# Mutating a minibinder against an Ammoniphilus GAF domain

The target is a GAF domain-containing protein from Ammoniphilus, and the sequence shown may be just one domain of it.

Target sequence: MSMAADIVTLELIAAVHQVTEVDQTTYDHLVHRLQNQVAHFDWVGIYLLDSLNEYDLKASSGDQMPESIARKAILQVPITSSCEEVLGRITVTSKTAIAFDESDYTSLEALAYEIGKKVEQSLKNHQ

The site spans several strands, a long loop and the start of a helix. A 65-residue minibinder faces it, mainly with three strands and their loops.

Starting binder: MKKLRVEAGEQYKPGKHLYLVAVFNEDGNVVQFIEVDAADFDDLEEAAEYVKEELEDDYEVTIIR

Predicted complex (target, then binder):
């Protein structure tokens, strides 16, 4: 049975709150839990922008995002700073053409917001 | 000159109809995402072509498929 995205993301938000900084283990946990527990999340990735303002895939539930995205549904939410600057993105694909709804979007948006707070704090801590 | 490849797909966003154009480097890794309004294009191929033309000033660009 599939869990609803809002339930899964609430659990993951709690997990993000438990850590001082989001490390690689946490990123891996987030993508694998989303993919494993939400049936229509077929691939999940977390991208962060690097110093050259290019995306770097920090974690994924599988390989890199497949180049053949034309036949997949895509849901993408920004990971933002307190100033709403984009720090990264959470990207989800589904093999089902009409896969996503507003609850999926708002749930991932809430998770991305919490990740963004931790990423921003980590950047400040390493100045 | 760097070589890039682009592919467009349908992106879900509440209240919007968007195409997402992913930009891949030579290694097959995504380096950029470009959102475009699907209303401005006939299909995904036209959206990919638009992004390709935007990038060609600085890169050699091909479209996936």

Every structure and binding outcome here comes from computation rather than experiment. Each mutant is built from, and compared with, the best design so far, called the working design. Mutations are always in the binder, and the residues they contact belong to the target.

## The binder's sheet

Leu20, in strand 2, rests on the target's Ile74. What does Leu20Ile do to predicted affinity? It leaves it about unchanged, so Leu20 stays. Isoleucine keeps the contact, suggesting that either aliphatic shape serves.

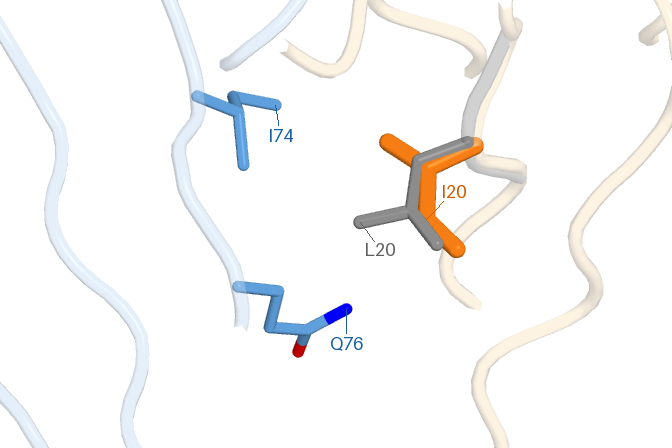
Leu20Ile beside Ile74 and Gln76, with the old side chain gray, the new one orange and target residues blue. Only one of the repeated predictions is pictured each time, with dashes for its possible hydrogen bonds; only those that persist from model to model count as bonds in the text.

Ala8 grazes the target's Ile69 and Ala70, Val30 lies against Tyr47 and Met65, and Phe33 nestles among Tyr47, Tyr55, Met65, Gln76 and Arg89. What is the predicted verdict on Ala8Leu/Val30Lys/Phe33Tyr? Strongly detrimental. No reliable binding arrangement emerges. A charge or hydroxyl may suit this largely hydrophobic patch poorly, but no single mutation can be blamed.

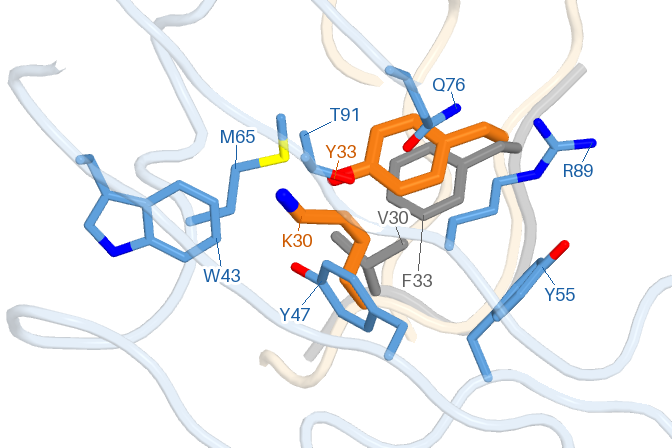
Phe33Tyr and Val30Lys, laid onto the earlier pose, near the target's Tyr47, Tyr55 and Met65.

Phe33Ser changes that same ring alone. For predicted binding, is it an upgrade or a downgrade? A large downgrade. The binder has no convincing placement, probably because serine is too small and polar to cover the target's tyrosines and methionine.

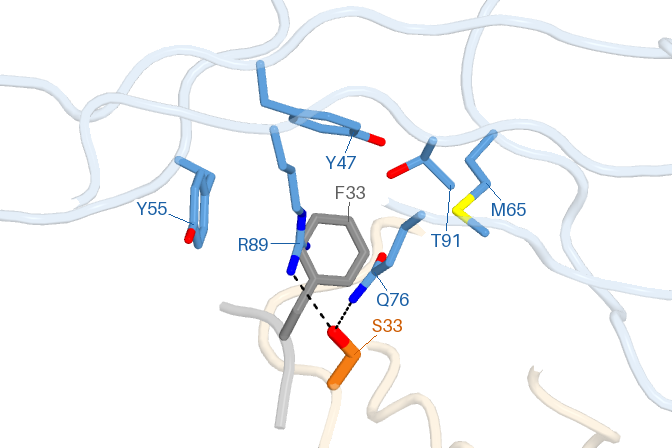
Phe33Ser among the target's Tyr47, Tyr55, Met65 and Gln76.

Gly9 skims the target's Ile69, Ala70 and Ile74, while Gln32 hydrogen-bonds to the Asn53 backbone. How does Gly9Trp/Gln32Arg alter the modelled interaction? It greatly diminishes it. Trp9 meets Arg71 and Ile74, and Arg32 only brushes Tyr55. The binder's Glu7 gains a salt bridge to Arg71 but loses backbone hydrogen bonds to Ile69 and Ala70, so the bulky ring may displace that loop.

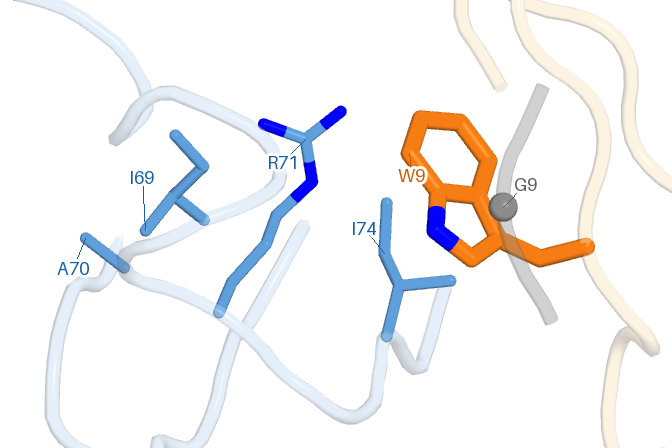
Gly9Trp beside the target's Ile69, Ala70, Arg71 and Ile74.

Gly9Glu/Leu20Phe changes two residues bordering the target's Ile74. How is it predicted to fare against the working design? Far worse. Its position on the target becomes uncertain. Both side chains grow, so crowding is plausible, though their effects cannot be separated.

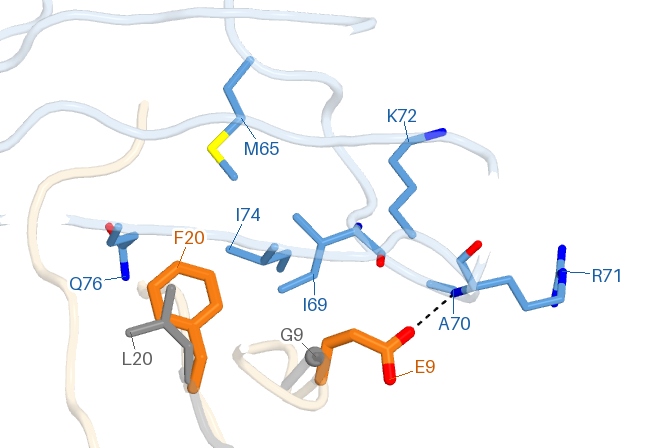
Leu20Phe and Gly9Glu near the target's Ile69, Ala70 and Ile74.

## The target's helix and the flanking contacts

Arg5 forms a salt bridge with the target's Glu67, and Pro14, in a loop, sits against Glu102 and Tyr105. Is Arg5Gln/Pro14Glu harmful or helpful in the prediction? Very harmful, apparently. No dependable complex is found. The pair removes a favorable charge and puts an acid near Glu102, and either could matter.

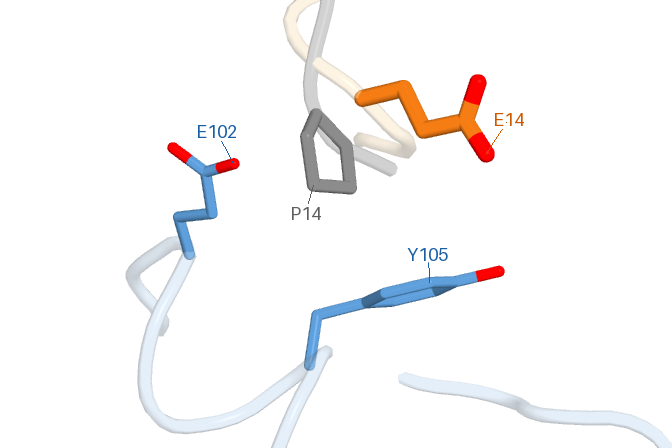
Pro14Glu, laid onto the earlier pose, beside the target's Glu102 and Tyr105.

Ala22, in strand 2, hardly reaches the target's Ile69, and Gln32 bonds to the Asn53 backbone. What does Ala22Arg/Gln32His do to computed affinity? It lowers it. Arg22 lies on Met65 and Ile69, and His32 on Glu54, but the binder's Glu7 and Leu44 lose contacts with the long loop. Arginine may be intruding there.

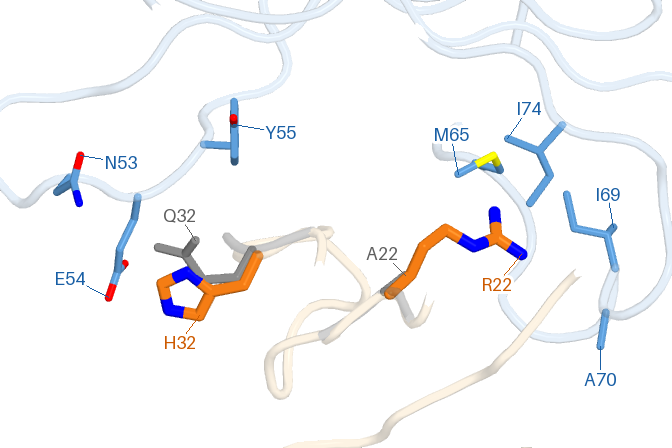
Ala22Arg and Gln32His with the target's Glu54, Met65 and Ile69.

Pro14Asp alone replaces the ring touching the target's Glu102 and Tyr105. What is the computed verdict? Strongly detrimental. The binder finds no trustworthy fit. As with glutamate here, repulsion from Glu102 is a possible cause, as is losing proline's rigidity and nonpolar surface.

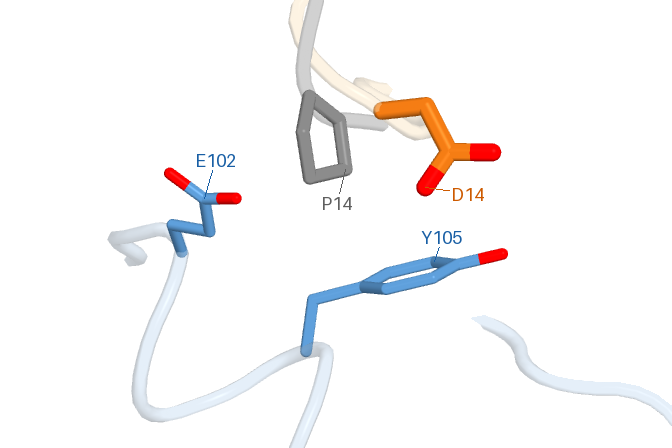
Pro14Asp, laid onto the earlier pose, beside the target's Glu102 and Tyr105.

## Along the target's long loop

Glu7, in strand 1, hydrogen-bonds to the backbone of the target's Ser68, Ile69 and Ala70. Phe24 leans on Glu67, and Val30 on Tyr47 and Met65. Is Glu7Val/Phe24Tyr/Val30Ile a predicted upgrade or downgrade? Neither; it is a sideways move and is not kept. Val7 gives up those bonds and touches Arg71, while Tyr24 and Ile30 add backbone hydrogen bonds with Met65 and Gln64, respectively. Gains may offset losses.

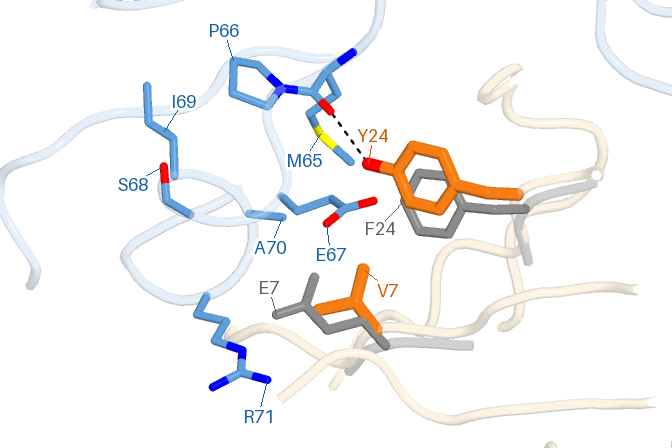
Glu7Val and Phe24Tyr along the target's loop from Met65 to Arg71.

Glu7 holds that loop, and Glu10 pairs backbone to backbone with the target's Ile74. How does Glu7Tyr/Glu10Gln alter the predicted interaction? It sharply diminishes it. Gln10 keeps the pairing, but Tyr7 moves to Met65 and the Arg71 backbone. The binder's Val31 and Gln32 lose hydrogen bonds to Tyr55 and Asn53, hinting at a wider shift.

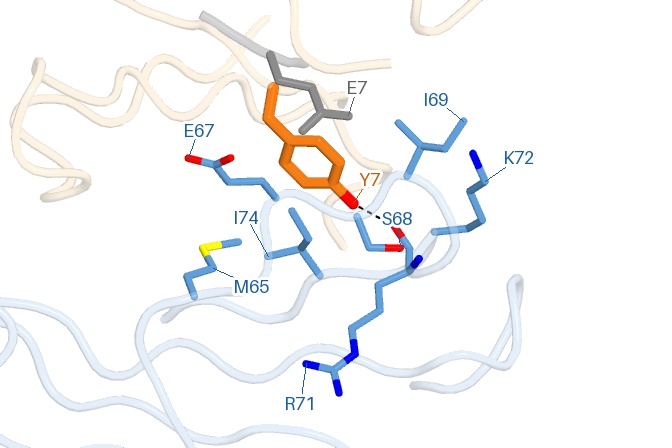
Glu7Tyr near the target's Met65, Ser68, Ile69 and Arg71.

Lys2 makes a salt bridge with the target's Glu54, and Glu10 pairs with Ile74. How does Lys2Arg/Glu10Pro fare in the model? It fares better and becomes the working design. Both interactions survive, and Pro10 adds contact with Ala70. Proline may stiffen the strand for pairing, though arginine could also contribute.

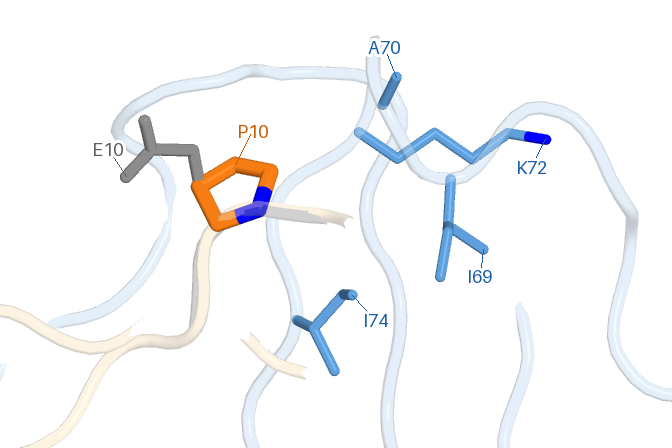
Glu10Pro beside the target's Ala70, Lys72 and Ile74.

Glu7 now bonds to the backbone of the target's Ser68 and Ile69. Is Glu7Gln predicted to be harmful or helpful? Helpful, apparently, and it is carried forward. Gln7 adds a backbone hydrogen bond to Glu67 and touches Ala70, which Pro10 releases. An amide can donate as well as accept hydrogen bonds, and it removes a negative charge near Glu67, either of which may explain the gain.

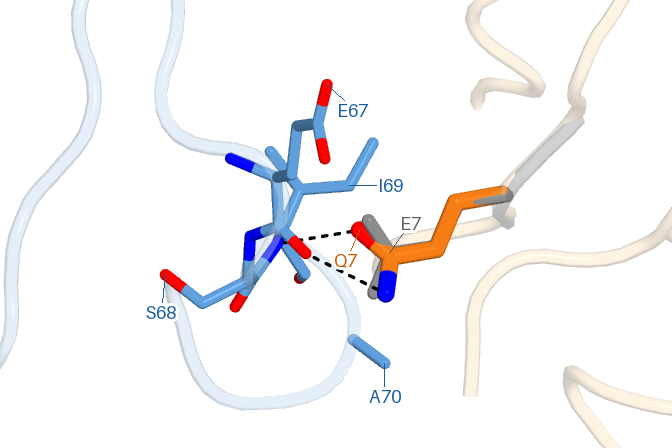
Glu7Gln beside the target's Glu67, Ser68, Ile69 and Ala70.

## The central patch and surrounding loops

Ala8 lightly touches the target's Ile69 and Ala70, while Phe33 covers Tyr47, Tyr55, Met65 and Gln76. What does Ala8Leu/Phe33Asp do to expected affinity? It lowers it greatly. No credible docking remains. Losing the ring could suffice, as the serine mutant suggests, so Leu8's own effect is unknown.

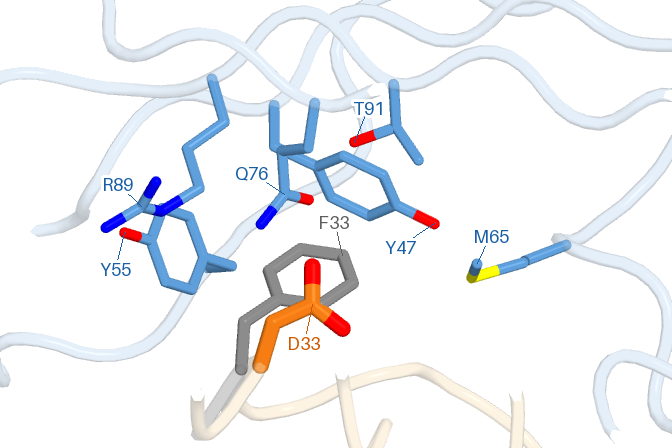
Phe33Asp, laid onto the earlier pose, among the target's Tyr47, Tyr55 and Met65.

Gln11 grazes the target's Ile74 and Gln76, Lys13 rests on Tyr105, and Gln32 bonds to the Asn53 backbone. What is the modelled verdict on Gln11Leu/Lys13Arg/Gln32Asn? Beneficial, and all three join the working design. Leu11 settles on Ile74, Arg13 approaches the like-charged Arg89, and Asn32 only skims Tyr55. The hydrophobic contact is the likeliest gain, but it is not isolated.

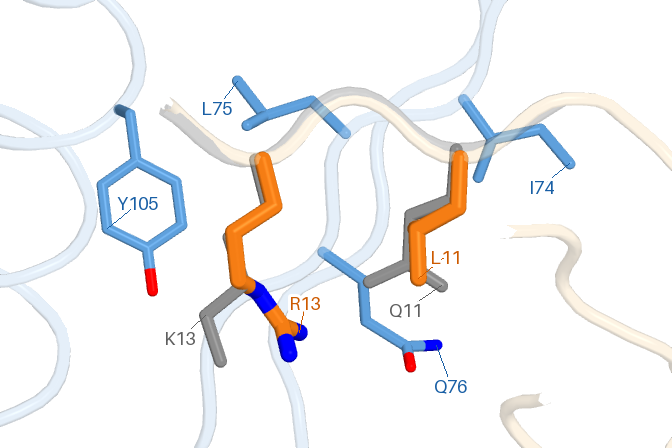
Gln11Leu and Lys13Arg near the target's Ile74, Gln76 and Tyr105.

Ile64, near the binder's C-terminus, lies against the target's Glu67. Is Ile64Thr an upgrade or a downgrade for computed binding? A downgrade. Threonine scarcely reaches Glu67, and the binder's Gln7 loses Ala70. The larger nonpolar side chain probably helps support the target's loop.

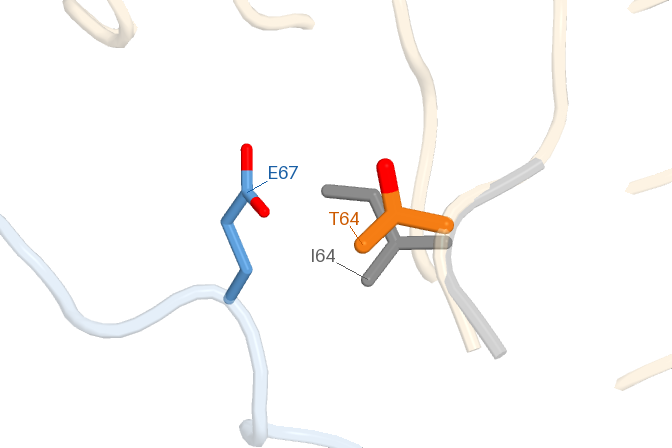
Ile64Thr beside the target's Glu67.

Leu20 touches the target's Ile74, and Phe24 touches Glu67. How does Leu20His/Phe24Met alter the computed interaction? It greatly diminishes it. His20 still meets Ile74, but Met24 makes no lasting contact, and the binder's Gln7 loses its bonds to Ser68 and Ile69. A looser hold on the loop may outweigh new contacts with Leu75 and Tyr105.

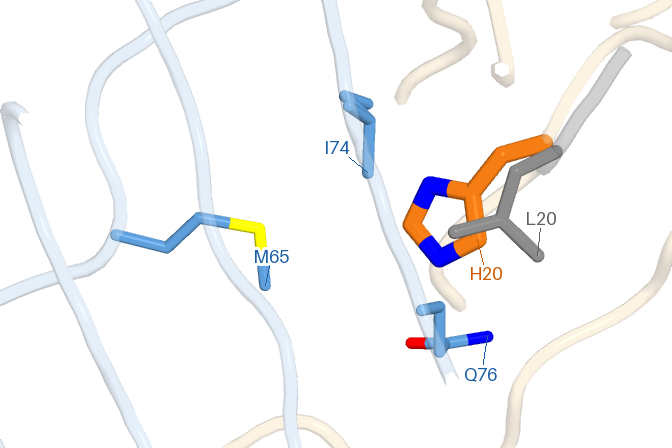
Leu20His near the target's Met65, Ile74 and Gln76.

Tyr12 bonds to the backbone of the target's Ile74 and Glu102 and lies against Phe100, Asp101 and Tyr105, while Asn32 brushes Tyr55. How is Tyr12Asn/Asn32His expected to fare? Worse. Asn12 keeps the Ile74 pairing and engages Phe100 but loses the rest, and His32 makes only glancing contacts. The missing ring is a plausible cause, although histidine may share the blame.

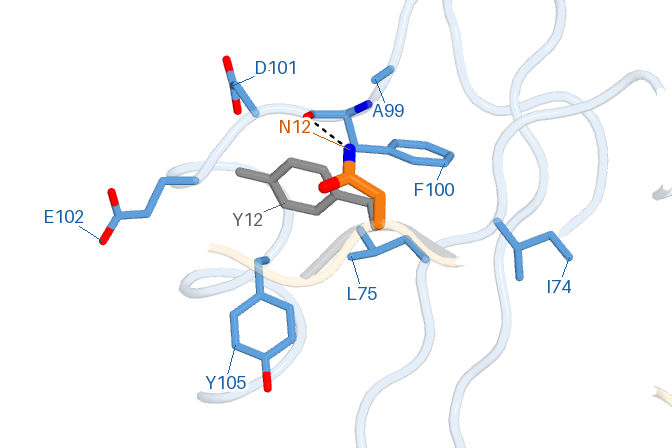
Tyr12Asn near the target's Ile74, Phe100, Glu102 and Tyr105.

Arg13 sits close to the target's Arg89. Is Arg13Glu harmful or helpful for predicted binding? Neither, apparently, so Arg13 stays. Glu13 rests on Tyr105, and the binder's Leu11 gains Leu75. The contacts do not explain why removing a like-charge pairing brings no benefit.

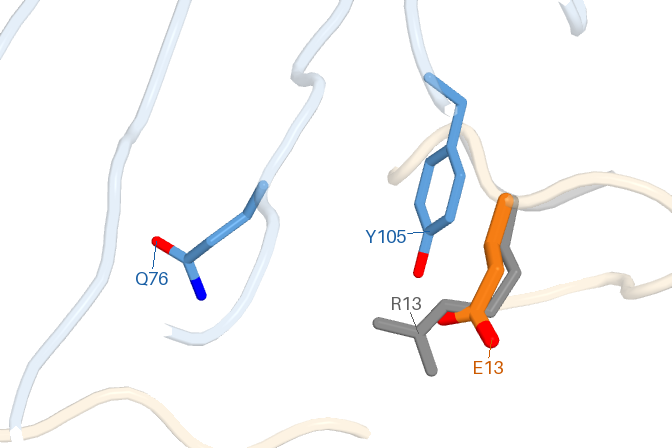
Arg13Glu near the target's Gln76 and Tyr105.

## The whole interface

The best design carries Lys2Arg/Glu7Gln/Glu10Pro/Gln11Leu/Lys13Arg/Gln32Asn. It is predicted to bind far better than the starting design, with a confidently modelled interface.

Final binder: MRKLRVQAGPLYRPGKHLYLVAVFNEDGNVVNFIEVDAADFDDLEEAAEYVKEELEDDYEVTIIR

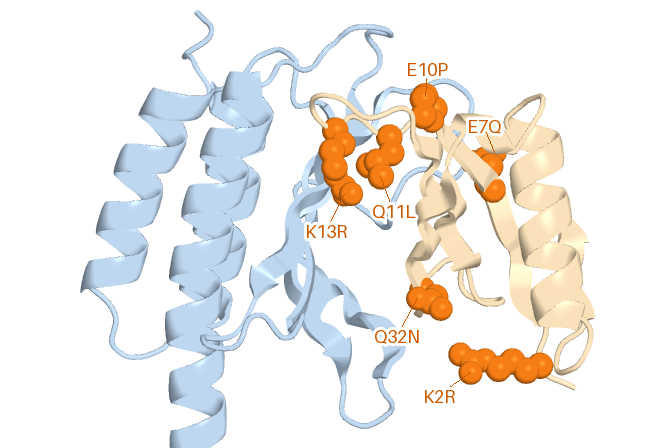
The final complex, with the target pale blue, the binder pale orange and the mutated side chains as orange spheres.

The predictions favor keeping Phe33 on the target's Tyr47, Tyr55 and Met65, and Pro14 against Glu102 and Tyr105, probably with Tyr12 nearby. Along the long loop, they favor an amide at binder position 7 to bond with the backbone, and isoleucine over threonine at 64. Around the target's Ile74, they favor leucine or isoleucine at binder position 20, while Pro10 and Leu11 have support only in combinations. The binder's Arg2, Arg5 and Glu35 retain salt bridges to Glu54, Glu67 and Arg89, whose separate value is untested. Position 13 tolerates either charge.

The predictions argue most clearly against a small polar residue at binder position 33 or an acid at 14. Less certainly, they discourage bulky additions at 7, 9 and 22, and aromatic rings at 20.